# Antibody Recognition of a Helix-and-Loop Surface on a Wheat NB-ARC Protein

The target is an NB-ARC domain-containing protein from Triticum, the wheat genus; the sequence shown may be only one domain of it. NB-ARC domains are best known from plant immune receptors.

Target sequence: MGLLFVPICNHLSSSLTLLGFSGNQEMERFTKEQEDALHLLVYLQKLKFIDFSKLQSFPAGLQKLTNLKELSVYSCPVVRSLPEDGLPKSLQELNVKYCGNSELKQQCEGLVGIIPNIRL

The binder is an antibody Fv, a heavy and a light variable domain. Residues are numbered sequentially along each chain.

Starting design: VH: QVQLLESGGGLVQPGGSLRLSCAASGFTFDDYFMSWVRQAPGKGLEWVSGISRKRGTTYYADSVKGRFTISRDNSKNTLYLQMNSLRAEDTAVYYCAREEISVTGISYLDYWGQGTLVTVSS VL: QSVLTQPPSASGTPGQRVTISCSGSSSNIGRRDVSWYQQLPGTAPKLLIYKNNERPSGVPDRFSGSKSGTSASLAISGLQSEDEADYYCSAYRFSKFRFVFGGGTKLTVL

The two are predicted to dock like this:
Amino acid sequence: MGLLFVPICNHLSSSLTLLGFSGNQEMERFTKEQEDALHLLVYLQKLKFIDFSKLQSFPAGLQKLTNLKELSVYSCPVVRSLPEDGLPKSLQELNVKYCGNSELKQQCEGLVGIIPNIRL
Amino acid sequence: QVQLLESGGGLVQPGGSLRLSCAASGFTFDDYFMSWVRQAPGKGLEWVSGISRKRGTTYYADSVKGRFTISRDNSKNTLYLQMNSLRAEDTAVYYCAREEISVTGISYLDYWGQGTLVTVSS
Amino acid sequence: QSVLTQPPSASGTPGQRVTISCSGSSSNIGRRDVSWYQQLPGTAPKLLIYKNNERPSGVPDRFSGSKSGTSASLAISGLQSEDEADYYCSAYRFSKFRFVFGGGTKLTVL
């Protein structure tokens, strides 16, 4: 999560295509500063959050990542809904496996046929 | 030319059941989300239920959840609303509507049928 | 369970510009696109404006929409007698796949 810091992401923004984070046991939500930093990564194609035990929501503004092909929020048991701001049009794969509730699964099922590959 | 034609409305007693149909033509039916929207006499519009593309995941307003069931038969280009345990407050014109949706969170109801009247009265 | 608030009525004379407001909250209008529907007397609603300010084919450019903060507005320039109708704003809850409508505004052309 230290990489979600505006000076670092501004430096990496022209080159970074894959970003993954794993094993965070404390984080409940993204801060606005972390979201702002993430939005600088305009060439990002793959974004992964794995094993965030307390994370309650997707980061805001994901629709701004116009090159994003793959989004994984994997083993994040208390993420309960898709982001209200929507997802990027470019998205080819959405992975929400081992996330903890029927409401998120029902929402993702509604996007079958709009997002080519949805892993539930 | 997109066309939506509702049928199956009528008079029914409280506690009764009724099944509405919406025949669709002029578009690839199974590629679209579909909704039911109702309007009580002299009142505004109330979204009732929606169904996603293909076989369809279903969504309901709190006021009808557990009593109404939306479904679709893509081979017949037909949307259904099964209404059970009807109450006087369910009296309304029921509209079938086609939904445009994108993953960016944009949605709107671009074509509407003419509606069918359901009256729930003793 | 968000509520969209519209004035219950509006009026104007032919040729005038009228506006119809739609007030919401940060959880609905503030984060979402607004659509507008026209319902002529005795008819079904039809889509008038989507994506805050886009018009579907066949809707005259004298109809326009805007959004600022938690409020949206429908403007009708060059008002005509045929514009007498009920007008509804709507927002969409993407995380719930649900529509919310305003209470409607009855526009009278004097």

## The site and the starting interface

The structures and binding effects described here were computed, not measured, and may be mistaken.

The site joins a helical stretch of the target, E103 to V112, to the loops around R80 to L91 and G113 to I115. It mixes acidic residues (E84, D85, E103, E109) with greasy ones (L82, L87, L111, V112, I114, I115) and the small G110 and G113.

In the starting model, the heavy chain covered the helix end and the neighbouring loop. Heavy F33 rested on G110 and I114, heavy R53 reached G113, and heavy V103 lay among L87, I114 and I115 while its backbone hydrogen-bonded with that of L87. The light chain supplied positive charge: R31 paired with D85, R32 and R93 with E84, and K96 with E103. Between these charges, light F94 and F97 covered L111, with F94 also touching L82 and G86.

## Heavy T104Y

The first variant carried the mutation T104Y in CDR-H3, and it was predicted to diminish binding greatly. In the starting design, heavy T104 shared a backbone hydrogen bond with L87 of the target and its side chain lay against K89. The model found no reliable placement for Y104, so its contacts cannot be compared. The much larger tyrosine may have been too bulky for this spot. The starting design remained the current lead.

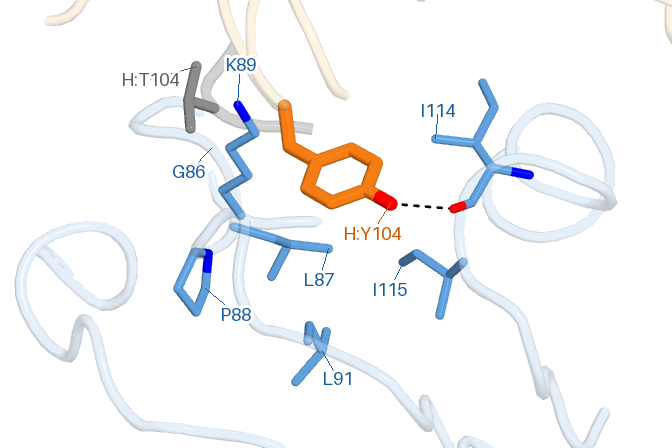
Heavy T104Y, with the old side chain in gray, the new one in orange and target residues, including L87 and K89, in blue. These views use one predicted model apiece and draw its polar contacts as dashes; the discussion ignores those that don't recur across predictions.

## Heavy T58S/I101L

This variant paired T58S in CDR-H2 with I101L in CDR-H3. Predicted binding was stronger, and both mutations were carried forward. Heavy S58 kept the backbone hydrogen bond to Q106 that T58 had made. Heavy I101 had only grazed I114, whereas L101 rested firmly against it. That added greasy contact may have helped, but the two mutations were made together, so neither can be given the credit.

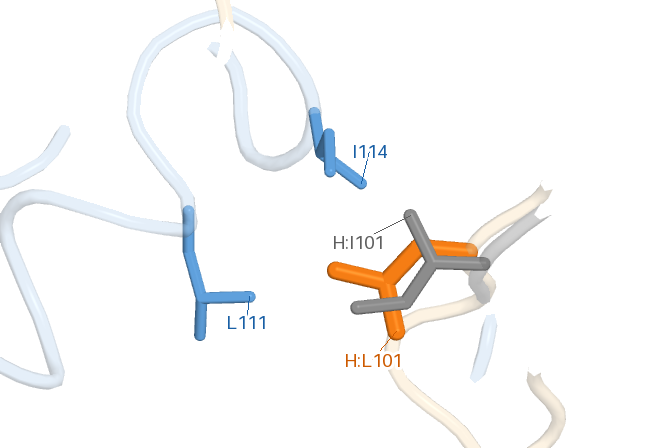
Heavy I101L beside L111 and I114 of the target.

## Heavy F33V/light F94Y

One mutation here fell on each chain: F33V in CDR-H1 of the heavy chain and F94Y in CDR-L3 of the light chain. The variant was strongly disfavored by the calculation, and the current lead kept both phenylalanines. Heavy F33 had covered G110; light F94 had touched L82, G86 and L111 and made a backbone hydrogen bond to E84. Neither replacement was placed reliably. Valine offers less surface than phenylalanine, and tyrosine brings a polar hydroxyl to a largely greasy patch. Either change could have done the harm.

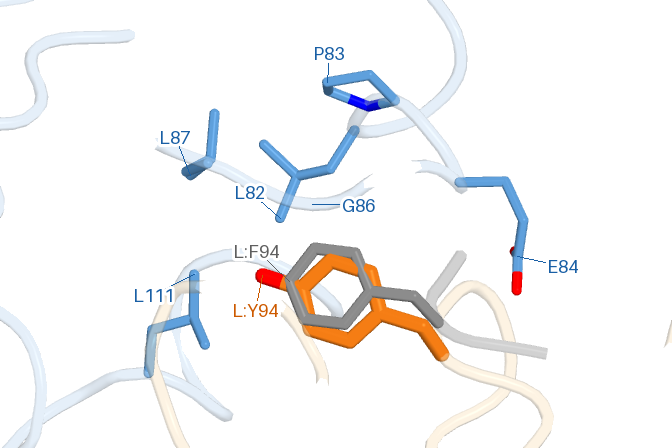
Light F94Y and the target residues around it, among them L82, E84, G86 and L111.

## Heavy T104S/G105S

Two neighbours in CDR-H3 became serine in this variant, T104S and G105S. Predicted binding was weaker, so the current lead stayed as it was. The contacts do not explain the result. Heavy S104 still touched K89 and showed a backbone hydrogen bond with L87, while S105 gained contact with D85 and a hydrogen bond to its backbone. More contacts on paper did not bring a better prediction.

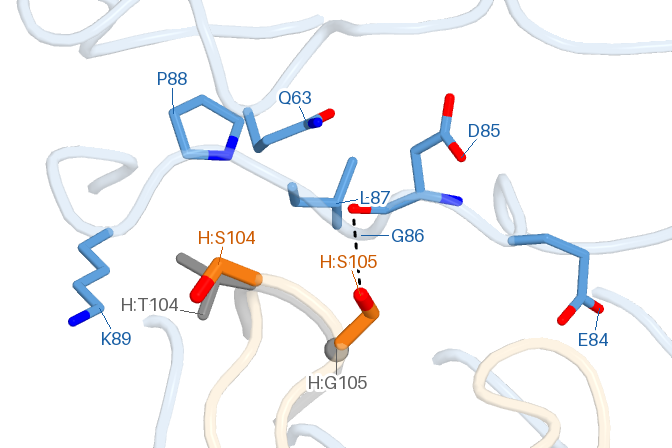
Heavy T104S and G105S near D85, L87 and K89 of the target.

## Heavy R53N/V103I/light S95T

Three mutations entered together: R53N in CDR-H2, V103I in CDR-H3 and S95T in CDR-L3. The combination was predicted to strengthen binding and became the current lead. Heavy R53 had hydrogen-bonded to the backbone of G113 and touched I114; N53 kept only contact with G113. Heavy I103 held the backbone bond with L87 and spread further than valine, adding P88, K89 and L111 to its contacts. Light T95 kept its hydrogen bond to E84 and gained contact with L82 and Q107.

There were losses too, as heavy S58 and Y59 gave up their hydrogen bonds to Q106. The larger greasy side chain at heavy 103 is a plausible contributor, but this variant does not separate the three effects.

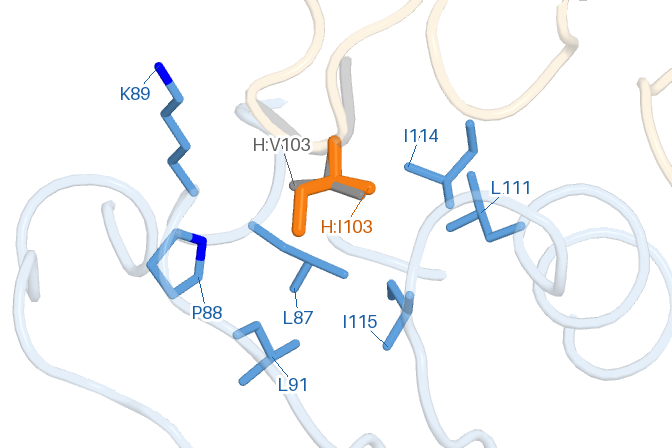
Heavy V103I among target residues that include L87, P88, K89, I114 and I115.

## Light F97M

The single mutation F97M, in CDR-L3, was predicted to boost binding, and M97 was carried forward. Light F97 had touched Q107 and L111; M97 kept only Q107. Elsewhere, heavy F33 again met G110, and the hydrogen bonds from heavy S58 and Y59 to Q106 returned. Methionine is greasy like phenylalanine but more flexible, which may have let the surrounding contacts settle better.

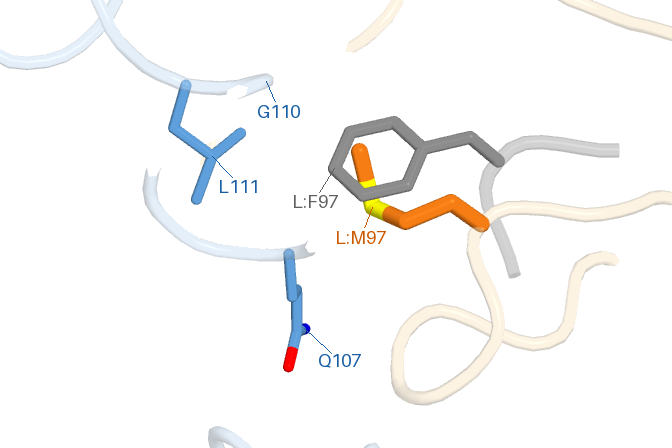
Light F97M with Q107, G110 and L111 of the target.

## Heavy F33L

This variant changed one residue of CDR-H1, F33L. It was predicted to weaken binding, and the current lead kept F33. The phenylalanine had rested on G110 and I114, while L33 only brushed I114. Heavy Y59 also lost its hydrogen bonds to the backbones of Q106 and G110. Leucine is greasy but has no flat aromatic ring, so the ring itself probably matters here.

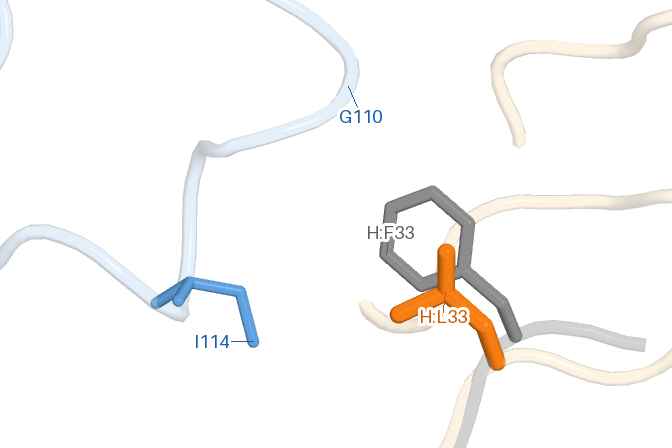
Heavy F33L beside G110 and I114 of the target.

## Heavy R55G/I103A/light M97F

Here R55G in CDR-H2 and I103A in CDR-H3 were joined by M97F in CDR-L3, which restored the starting phenylalanine. Predicted binding was far weaker, and none of the three was kept. Heavy R55 had paired with E109 and touched V112, and heavy I103 had covered a patch running from L87 to K89 and on to I114 and I115. None of the new residues was placed reliably. Losing a charge and a large greasy side chain would fit the drop, but their shares cannot be told apart.

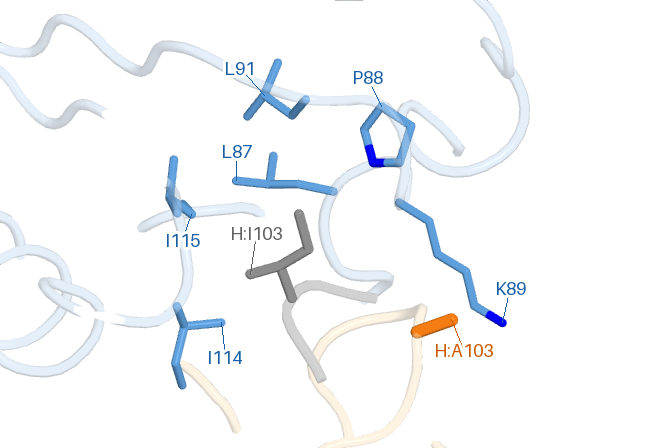
Heavy I103A, laid onto the earlier design's pose, near L87, P88, K89, I114 and I115.

## Heavy K54G

K54G removed a whole side chain from CDR-H2. The variant was predicted to diminish binding severely, and K54 stayed in the current lead. The lysine had lain against G113 of the target, while G54 had no dependable position in the model. Glycine offers no side chain for that contact and makes the loop more flexible; either may have contributed.

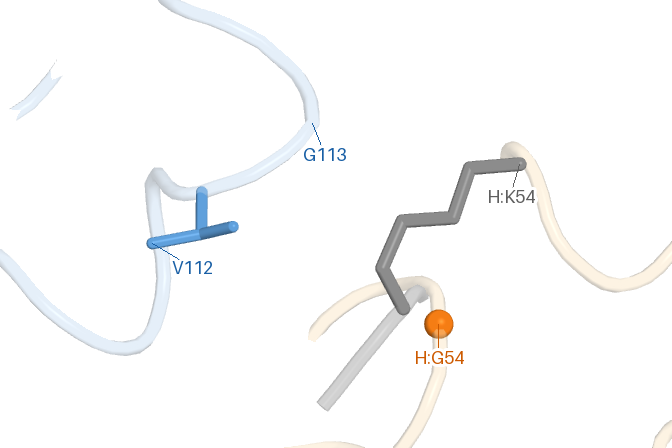
Heavy K54G, laid onto the earlier design's pose, with V112 and G113 of the target.

## Heavy N53V/G105A

This variant combined N53V in CDR-H2 with G105A in CDR-H3. It was heavily disfavored by the calculation, and the current lead was left unchanged. The contacts give little warning of so large a drop. Heavy V53 touched G113 more firmly than N53 had, and A105 met D85, though heavy R55 lost V112. The cause, and which mutation carried it, stays open.

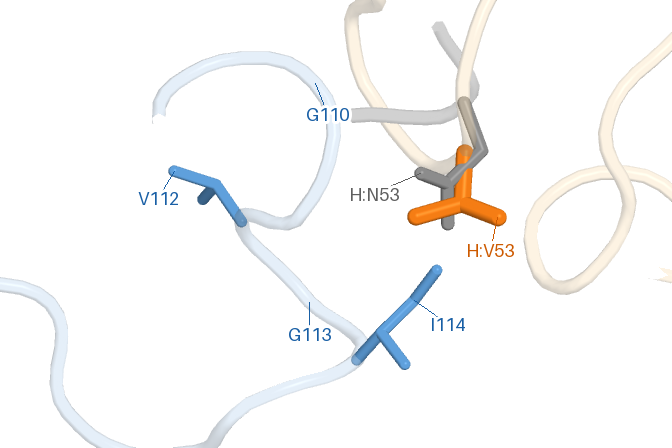
Heavy N53V near G110, V112, G113 and I114 of the target.

## Heavy I103D

The mutation I103D put a negative charge into the middle of CDR-H3. Predicted binding was much weaker, and I103 was retained. The isoleucine had lain across L87, P88, K89, I114 and I115; D103 found no settled place in the model. A charged side chain is poorly suited to a mostly greasy patch, which probably outweighed any attraction to nearby K89.

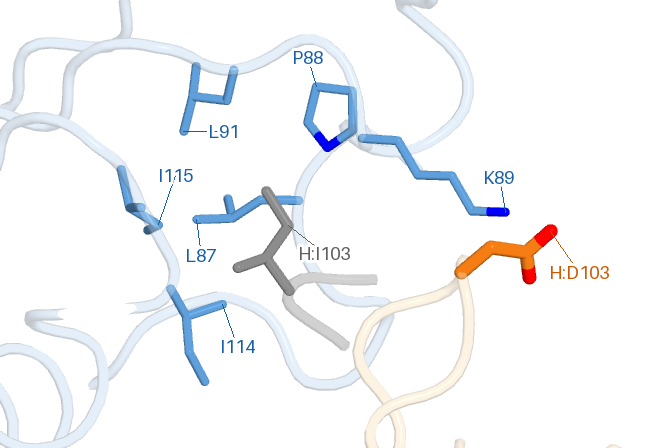
Heavy I103D, laid onto the earlier design's pose, with target residues such as L87, K89, I114 and I115.

## Heavy R55G/I103P/light T95S

Three mutations were combined again: R55G and I103P on the heavy chain, and T95S on the light chain, a return to the starting serine. The calculation predicted a large loss of binding, and the current lead kept R55, I103 and T95. Those residues had supplied, in turn, a salt bridge with E109, the broad greasy contact around L87, and hydrogen bonds to E84. The replacements had no reliable placement. Proline's rigid ring may have disturbed the backbone pairing with L87, but the other two changes could also have contributed.

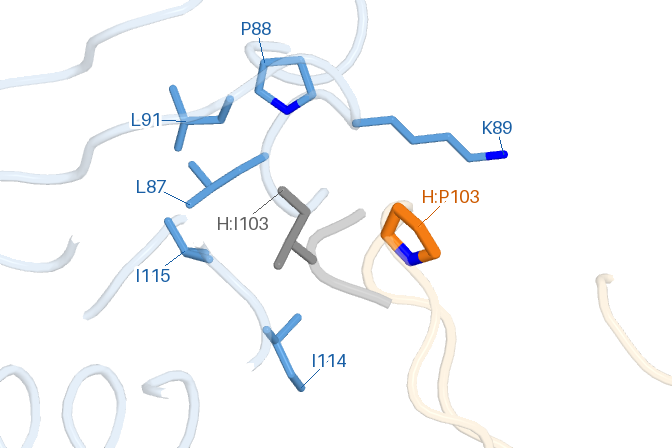
Heavy I103P, laid onto the earlier design's pose, beside L87, P88, K89, I114 and I115.

## Heavy S58I

S58I exchanged a small polar residue of CDR-H2 for a bulky greasy one. It was predicted to weaken binding substantially, so S58 stayed. The serine had made a backbone hydrogen bond to Q106, a bond the starting threonine could also make. The model gave I58 no trustworthy position. Isoleucine's size or lack of a polar group may be to blame.

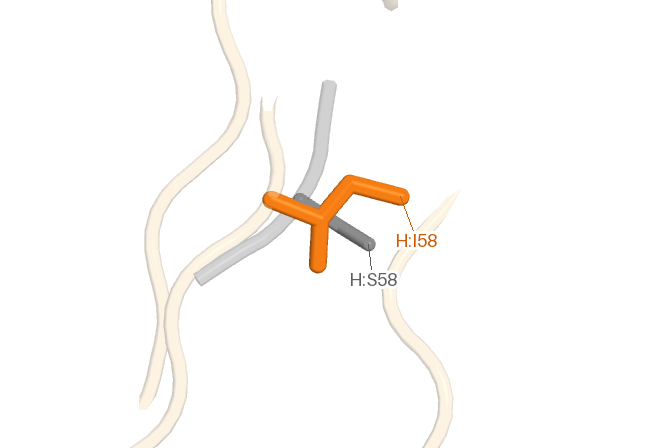
Heavy S58I, with no target residue close enough to be drawn.

## Heavy N53Y

This variant tested N53Y alone in CDR-H2. Predicted binding was far weaker, and the current lead kept N53. The asparagine had only skimmed G110, G113 and I114, and Y53 could not be placed with confidence. A broad, rigid ring may be hard to fit where a small side chain made such light contact.

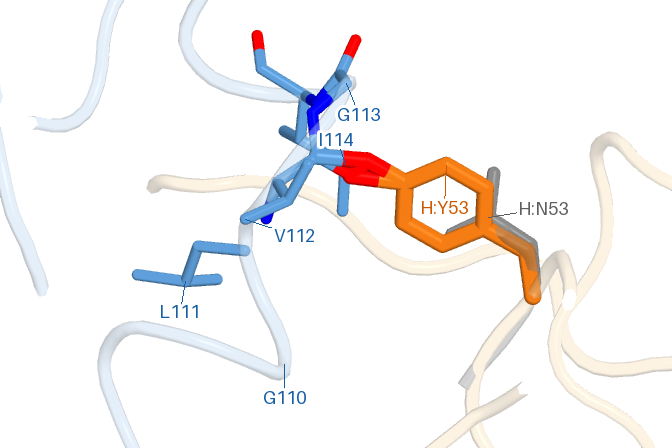
Heavy N53Y near G110, L111, V112, G113 and I114 of the target.

## Light F99H

The mutation F99H changed a CDR-L3 residue, and the variant was favored by the calculation. H99 therefore joined the current lead. Neither F99 nor H99 held a steady contact with the target, so the contacts do not explain the gain.

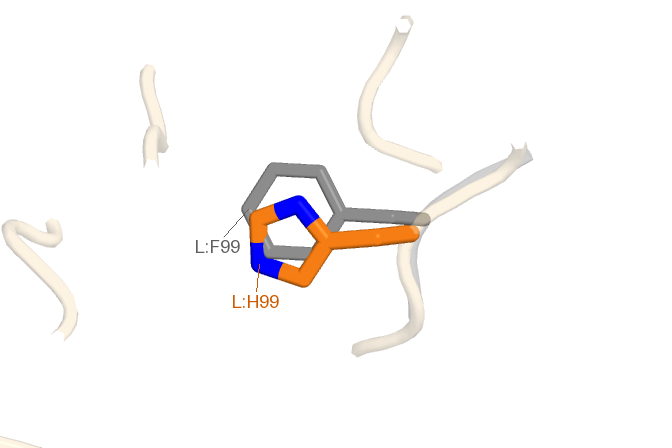
Light F99H, with no target residue close enough to be drawn.

## The final design

The last lead was the best design overall, and its predicted binding was far stronger than that of the start. It carried heavy R53N, T58S, I101L and V103I, and light S95T, F97M and F99H.

Final design: VH: QVQLLESGGGLVQPGGSLRLSCAASGFTFDDYFMSWVRQAPGKGLEWVSGISNKRGTSYYADSVKGRFTISRDNSKNTLYLQMNSLRAEDTAVYYCAREELSITGISYLDYWGQGTLVTVSS VL: QSVLTQPPSASGTPGQRVTISCSGSSSNIGRRDVSWYQQLPGTAPKLLIYKNNERPSGVPDRFSGSKSGTSASLAISGLQSEDEADYYCSAYRFTKMRHVFGGGTKLTVL

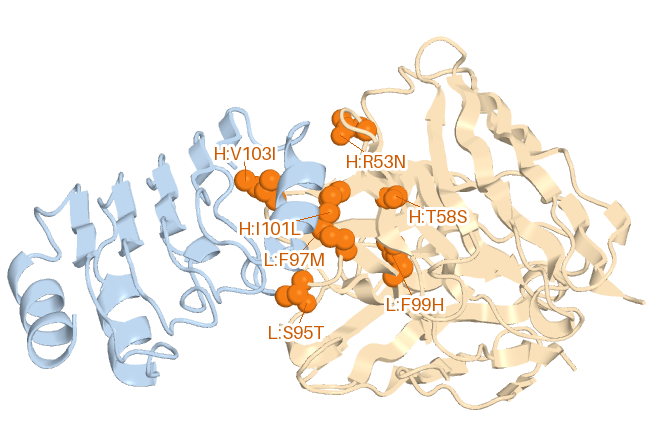
The whole final complex, with the target in pale blue, the binder in pale orange and the side chains that differ from the start as orange spheres.

## What this target wants from a binder

The predictions favor a large, greasy, uncharged side chain at heavy 103, where isoleucine covers L87, P88, K89, I114 and I115. Aspartate alone was strongly disfavored there; alanine and proline also fared badly, but only alongside other changes. Heavy 33 favors phenylalanine against G110 and I114, since leucine alone was weaker and valine failed in a pair.

In CDR-H2, the predictions favor a small polar residue at heavy 58, next to Q106, and lysine rather than glycine at 54. Asparagine at 53 outdid tyrosine, though its advantage over the original arginine was never isolated. Keeping arginine at 55, near E109 and V112, is sensible but less certain, because it was only ever removed in company. In CDR-H3, tyrosine at 104 is best avoided, and glycine at 105 is the cautious choice, as both replacements came in losing pairs.

On the light chain, R32 and R93 face E84 and K96 faces E103. These positive charges suit the acidic residues, although none was tested by mutation. Phenylalanine at 94 suits the greasy patch of L82 and L111, with its one replacement tried only in a pair. Threonine at 95 fits beside E84, but its benefit over serine remains unproven. Methionine was favored over phenylalanine at 97, and histidine over phenylalanine at 99, the latter for reasons the contacts do not show.